# Tuning a minibinder's interface with an SRPBCC family protein

The target, an SRPBCC family protein from Bacteroidota: MSNTNYFKELQIAVSPNVVFKVITTEIDKWWTVHSNVANKLNDRLTVRFGETTVKEMLITELEENQNLTWKVTKAFIDIKELSKKDEWVNTEIKWTIKATDKGSQINFVHIGLTSEFECYNACKGGWNFFLNSLKQYLETGKGNPYIPE

The starting minibinder, 89 residues long: QSYRELARRANREGEYYPEFAREILEYMESNPGGREDVMELAKELARERREEEDEEEGEVYDMFAFAASLDDDAGLAFLERQLRRAAAQ

In silico complex, binder last:
């Protein structure tokens, strides 16, 4: 399905409140050390990778321990081969957290990130990698965030 | 070419990732231009994945695809870090 938004469903062996705390206040433990705390409506999150790749998100929806929406307001993805380096702008990243018998289920959707984007495979790879990092951090205390030189 | 096949195997069979990581690190250290060769491998595999949606998911491909999304110096530093972590397992 070429028009399907990127999504992942994760089963996590910790409670929703721990998941929510980590994705809003400990982004530096699983995604990138070049990040900041963003845990309230209208907070801004900026993340950086390497010297030039940057993404800025606004929290437009937030229900504590249940859901969170990041609206992408700025992006520069510095891949040499891309003719478009800002494709994330105006896309949305939605987190839904649901309690389960064993902990939590996370539903992650990046609305607008489809195979029509030039950056799709690179960004899919990044999300796959760092969502695994998030799961590892939540379940073991050991993540694998991006660390600059 | 053989490193491409090793990467594919390590991607499908995660138990081979530490061995793959050690071989790539040795290659980079022993060969002038080896670092550039590894970065080119990452870009090649990222291009293949673009054409073969979802068939090639796995930790090695995810790592290479992300590294290919960065400027070359940052991508290579990221790969070296990940390969050293894998090799230490």
């Amino acid at each position: 399905m070429s028009n399907t938004n990127y999504f992942k469903e994760l089963q996590i062996a910790v409670s929703p409140n721990v998941v929510f705390k980590v994705i809003t206040t400990e982004i530096d433990k699983w995604w990138t050390v070049h990040s900041n705390v963003a845990n309230k409506l209208n907070d801004r999150l900026t993340v950086r990778f390497g010297e030039t790749t940057v993404k800025e998100m606004l929290i437009t929806e937030l229900e504590e321990n249940q859901n969170l929406t990041w609206k992408v307001t700025k992006a520069f993805i510095d891949i040499k081969e891309l003719s478009k380096k800002d494709e994330w702008v105006n896309t949305e990243i939605k987190w839904t957290i649901k309690a389960t018998d064993k902990g939590s289920q996370i539903n992650f959707v990046h609305i607008g990130l489809t195979s029509e984007f030039e950056c799709y495979n690179a960004c899919k790879g990044g999300w796959n990698f760092f969502l695994n990092s998030l799961k590892q951090y939540l379940e073991t205390g050991k993540g694998n965030p991006y660390i600059p030189e | 070419q053989s490193y491409r096949e090793l990467a594919r195997r390590a991607n499908r069979e995660g138990e081979y990732y530490p061995e793959f990581a050690r071989e790539i690190l040795e290659y980079m250290e022993s060969n002038p231009g080896g670092r550039e060769d590894v970065m080119e491998l990452a870009k090649e595999l990222a291009r293949e994945r673009r054409e073969e949606e979802d068939e090639e998911e796995g930790e090695v491909y995810d790592m290479f695809a992300f590294a290919a999304s960065l400027d070359d110096d940052a991508g290579l530093a990221f790969l070296e870090r990940q390969l050293r972590r894998a090799a230490a397992q």

The site centered on a target helix bearing Gly125, Gly126, Asn128, Phe129 and Phe130, flanked by Phe49 and several loops. Binder helix 4 lay against this surface, while helix 5 reached target Asn144 and Ile147. All structures and outcomes here were computed, and none was confirmed experimentally. Each trial modified the template, meaning the best design up to that point.

## Helix 3 and the flanks of the site

The first trial, R49V/R50G/E52S, was expected to enhance affinity and became the template. Both binder arginines had only grazed target Asn121. Val49 instead packed against target Lys124 and made a backbone hydrogen bond to it, while Gly50 and Ser52 made marginal contact. The hold on Lys124 plausibly helped, although no replacement was tested alone.

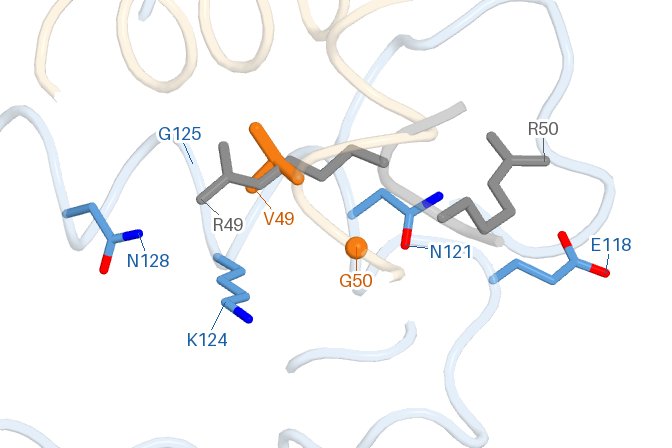
R49V and R50G, with old side chains in gray, new in orange, and target residues including Asn121 and Lys124 in blue. The close-ups each come from a single predicted structure, whose polar contacts are dashed; the description keeps to bonds found in a majority of the models.

K43H/S69L/F78L was far inferior by the score. Leu69 reached more of the target than serine had, but His43 traded a salt bridge to target Glu81 for a hydrogen bond. Leu78 also lost the phenylalanine's packing against target Phe129 and Tyr146, suggesting that a smaller aliphatic side chain could not reach this aromatic patch.

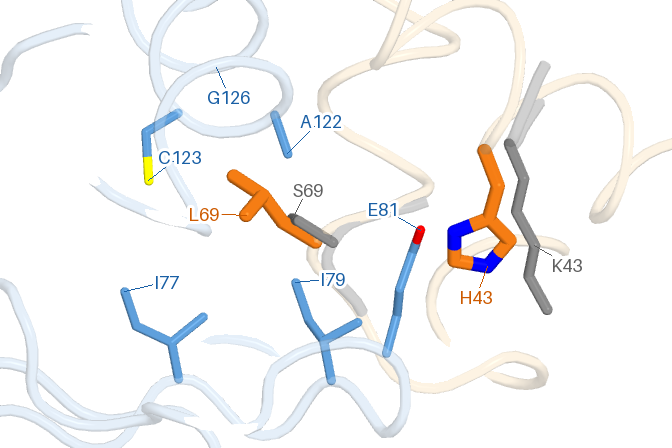
S69L and K43H with target Ile77, Ile79, Glu81 and Ala122.

A77R/R85Q was predicted to be neutral, so the template stayed. Arg77 rested against target Glu149 as alanine had, and Gln85 kept little of the arginine's contact with target Asn144. That packing appeared dispensable in this setting.

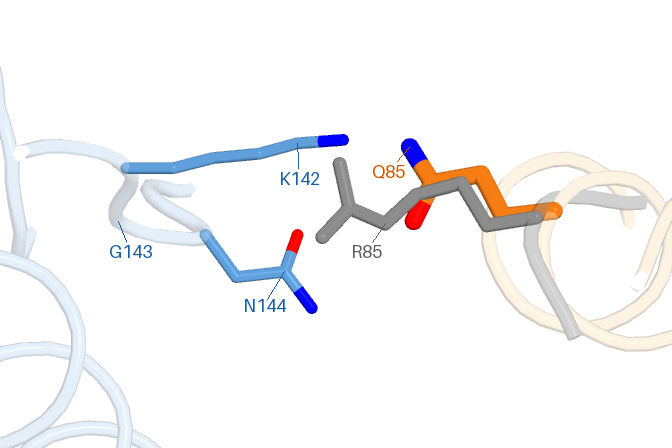
R85Q beside target Lys142, Gly143 and Asn144.

## Helix 4 and its neighboring loops

With S52E/D62G, affinity was expected to fall. Position 52 stayed in light contact with target Lys124, but Gly62 gave up the aspartate's hydrogen bond to target Asn128 and most of its packing. Binder Lys43 also lost its salt bridge. Glycine may have cost both a polar anchor and some helix stability.

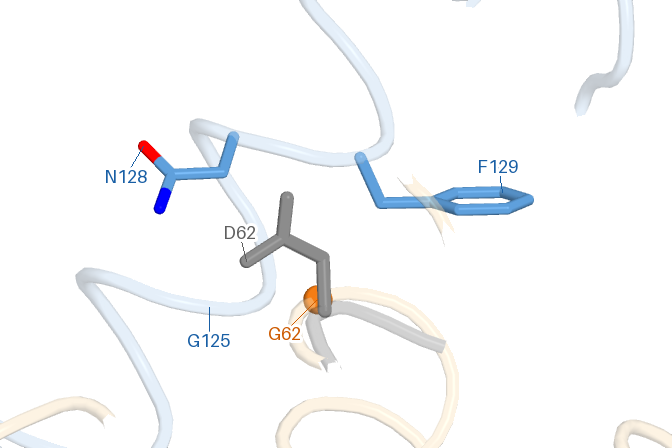
D62G opposite target Gly125, Asn128 and Phe129.

V49A/L70V/A77E/R85G was predicted to be deleterious. Ala49 loosened the hold on target Lys124, Val70 no longer reached target Tyr146, and Gly85 left target Asn144. Glu77 also put a negative charge near target Glu149. The shortened side chains, the repulsion or both could have been responsible.

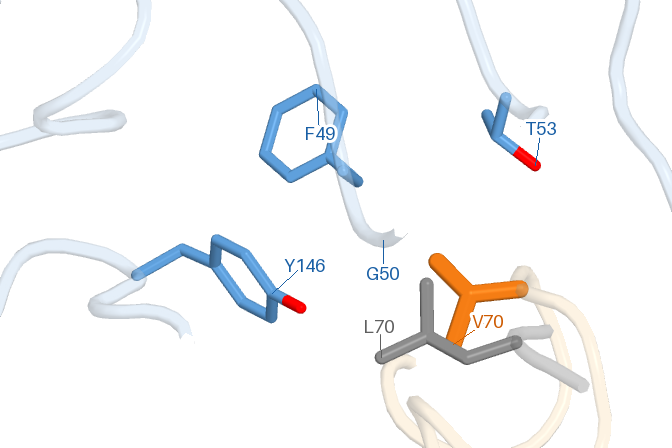
L70V near target Phe49, Thr53 and Tyr146.

D62N/Q82D came out about level by the score and was not kept. Asn62 reproduced the aspartate's packing and its hydrogen bond to target Asn128, which suggested that this contact needed no charge. Asp82 lost the glutamine's contact with target Phe129 and its bond to Asn144, perhaps offset by new contacts elsewhere.

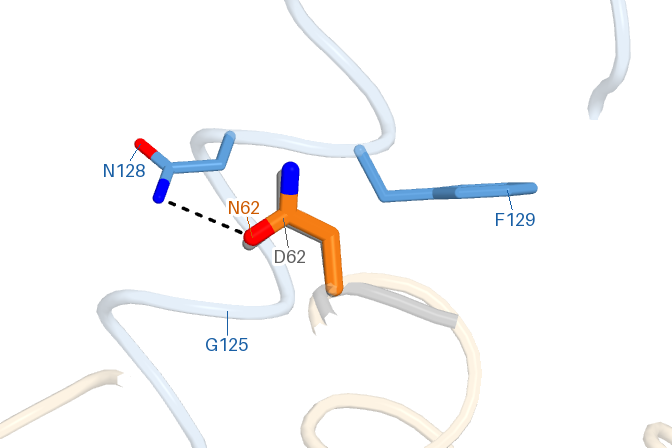
D62N with target Gly125, Asn128 and Phe129.

E55P/E56D was superior by the score and was carried forward. Neither glutamate had made lasting contact with the target, and afterward Pro55 only brushed target Lys8 while Asp56 remained free. Elsewhere, binder Glu59 settled against target Phe129, and binder Asp71 gained a backbone hydrogen bond with target Asp78 despite their like charges. The effect was probably indirect, possibly through proline restricting the loop.

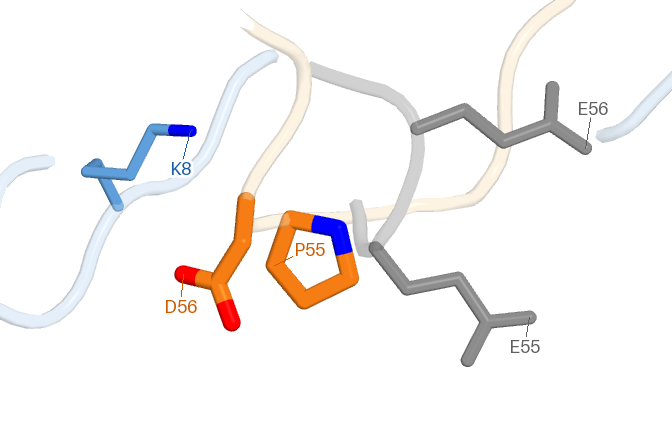
E55P and E56D near target Lys8, with the old binder superimposed on the new pose.

## Contacts along the target helix

A46F/V49K/D71A was expected to reduce affinity sharply. Phe46 added contact with target Ala122, but Lys49 lost the valine's packing and backbone bond to target Lys124, and Ala71 lost the bond to target Asp78. Binder Lys43 and Ser52 also let go of their partners. A lysine placed near Lys124 may have been repelled, though the losses were too widespread to assign.

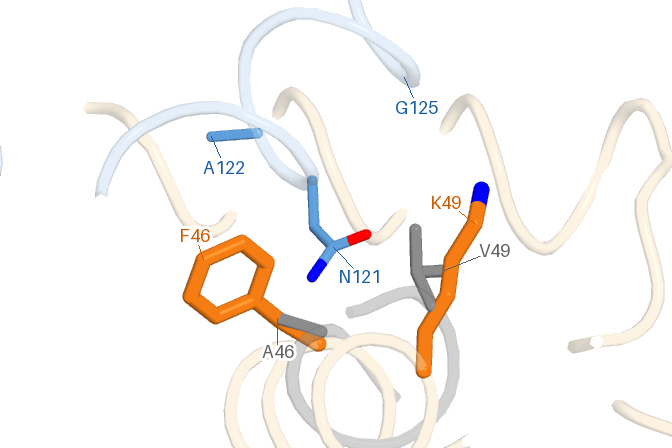
V49K and A46F near target Asn121, Ala122 and Gly125, with the old binder superimposed on the new pose.

The prediction for V49Q/E59D/A65G was strongly deleterious. Gln49 made no stable contact, and binder Ser52 again lost its backbone bond to target Lys124. The shorter Asp59 fell away from target Phe129, while Gly65 remained marginal. Since uncharged glutamine also lost Lys124, valine's compact hydrophobic shape seemed to matter beyond simply avoiding a positive charge.

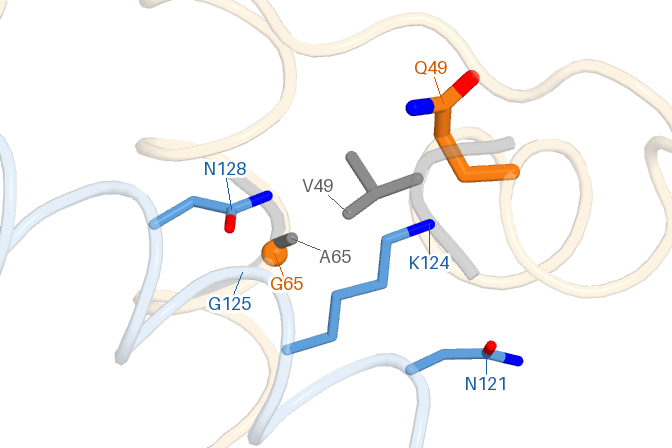
V49Q and A65G alongside target Asn121, Lys124, Gly125 and Asn128.

D62N/S69G/A74D/R81H was predicted to be beneficial, and all four replacements entered the template. Asn62 and His81 preserved their predecessors' contacts, while Gly69 eased off target Ala122. Where alanine had hardly touched, Asp74 packed against target Gly50 and hydrogen bonded to the backbone of Glu51.

Nearby, binder Phe78 gained target Phe130, and binder Leu70 shifted from target Phe49 to Thr53. A carboxylate suits an exposed backbone amide, making Asp74 a plausible contributor, but its effect was not isolated.

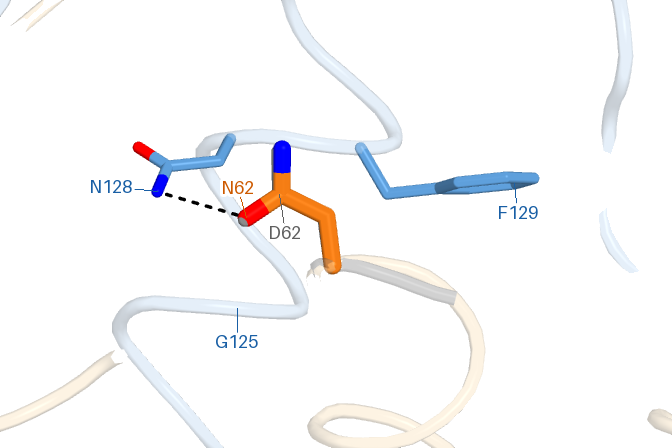
D62N facing target Gly125, Asn128 and Phe129.

V49Q/S52E/N62D proved greatly inferior by the score. The binder could not be placed reliably, so there were no new contacts to interpret. Earlier templates had accommodated Asp62, which pointed toward the loss of Val49 and Ser52, both previously bonded to target Lys124.

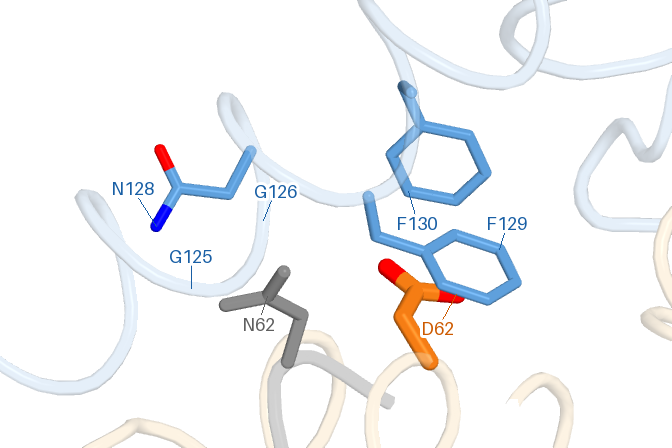
N62D, overlaid on the template's pose, with target Gly125, Asn128 and Phe129.

## The aromatic patch and its rim

K43H/E59K/F66L/R85L was expected to reduce affinity. Binder Phe66 had lain over target Gly126 and touched Phe49, Phe130 and Tyr146. Leucine gained target Phe129 but lost Phe49 and Tyr146. A glycine leaves room on a helix surface, which a flat ring may fill better. However, His43 also lost the salt bridge, Lys59 disengaged from target Phe129 and Asn132, and Leu85 gave up hydrogen bonds to target Gly143 and Asn144.

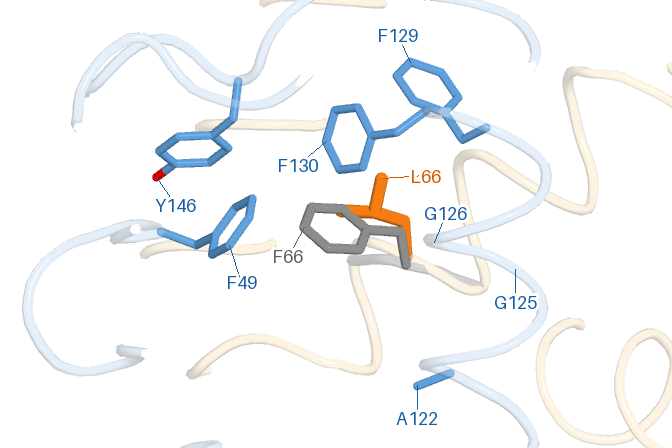
F66L among target Phe49, Gly126, Phe129, Phe130 and Tyr146.

For F66Y/A68M/D71M/D74E, a large drop in affinity was predicted. No dependable binding arrangement emerged, so contacts could not explain it. The tyrosine hydroxyl might have fitted poorly in the hydrophobic site of Phe66, or the longer Glu74 might have missed the backbone of target Glu51.

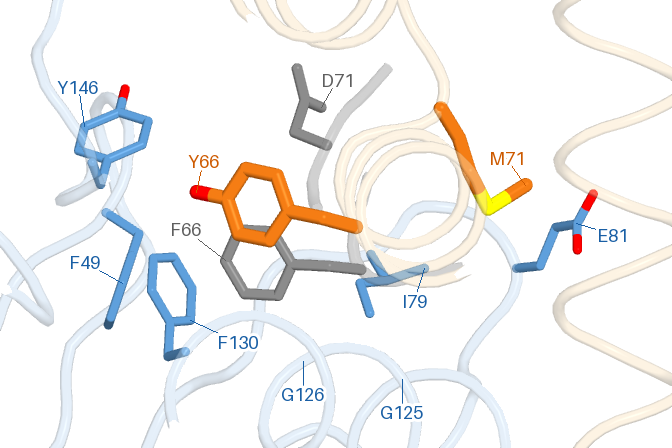
F66Y and D71M with target Phe49, Ile79, Phe130 and Tyr146.

A68P/L70Y/A77S/R85K was predicted to be highly deleterious, and the binder's placement was again uncertain. Ala68 had made little contact, but proline there could have distorted helix 4. Tyrosine might also have crowded the spot where Leu70 met target Thr53. Both explanations remained conjecture.

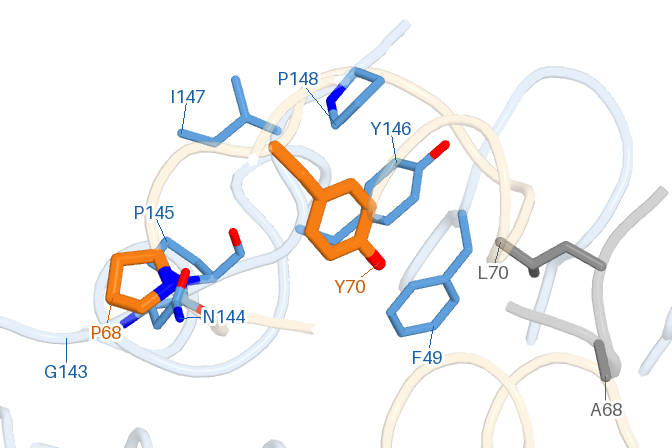
L70Y and A68P, overlaid on the template's pose, with target Phe49 and the loop from Gly143 to Pro148.

## The ends of helices 3 and 4

V49R/S52E, which restored two starting residues, was far inferior by the score. It removed both residues that had bonded to target Lys124 and yielded no trustworthy pose. This was the most direct evidence that Val49, Ser52 or both mattered.

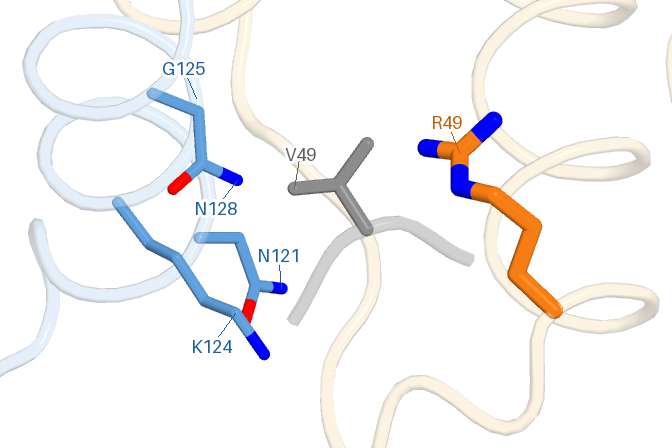
V49R, overlaid on the template's pose, near target Asn121, Lys124 and Asn128.

G50D/E57D/A68I/D71H was expected to lower affinity. Asp50 gained a hydrogen bond to target Asn121, and His71 kept the backbone bond with target Asp78 while removing the like-charge pairing. Positions 57 and 68 made little or no contact before or after. However, binder Val49 and Ser52 both lost target Lys124. Gly50 may have allowed a backbone turn that positioned these neighbors.

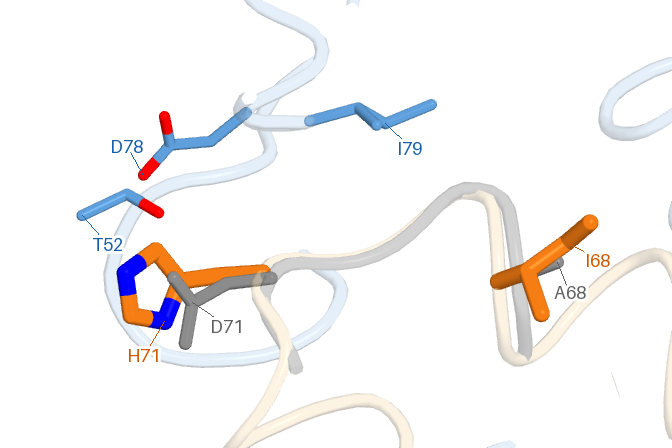
D71H and A68I near target Thr52, Asp78 and Ile79.

## The whole interface

The best design combined R49V/R50G/E52S, E55P/E56D and D62N/S69G/A74D/R81H, and was far superior to the start by the score.

Its sequence: QSYRELARRANREGEYYPEFAREILEYMESNPGGREDVMELAKELAREVGESEDPDEGEVYNMFAFAAGLDDDDGLAFLEHQLRRAAAQ

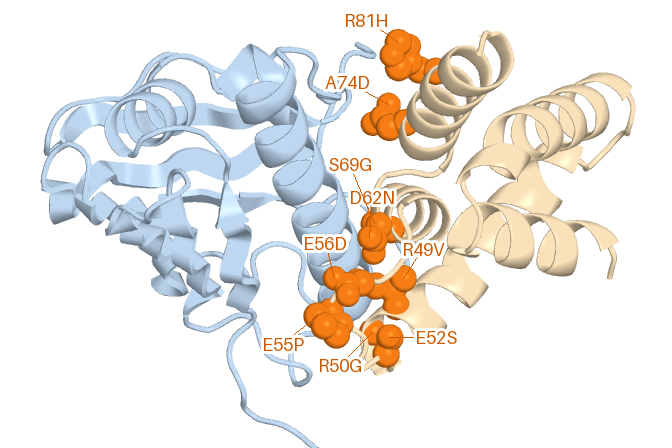
The final complex, with the target in pale blue, the binder in pale orange and side chains changed from the start as orange spheres.

The predictions favored a hydrophobic center, with binder Phe66 over target Gly126 and Met63 and Phe78 against the neighboring aromatic residues. Beside it, they favored Asn or Asp at binder position 62 to bond with target Asn128, and Glu59 to reach target Phe129 and Asn132.

At the edges, the preferred binder held target Lys124 through compact Val49 and small Ser52, with Gly50 between them and Pro55 and Asp56 in the loop beyond. It also paired Lys43 with target Glu81, and Asp74 with the backbone of target Glu51.

The predictions disfavored designs with long polar residues or alanine at binder position 49, glutamate at 52, glycine at 62, or leucine in place of either central phenylalanine. Because replacements always came in groups, each preference was an inference. Repeatedly, though, added contacts at the rim failed to make up for losing aromatic packing or the hold on target Lys124.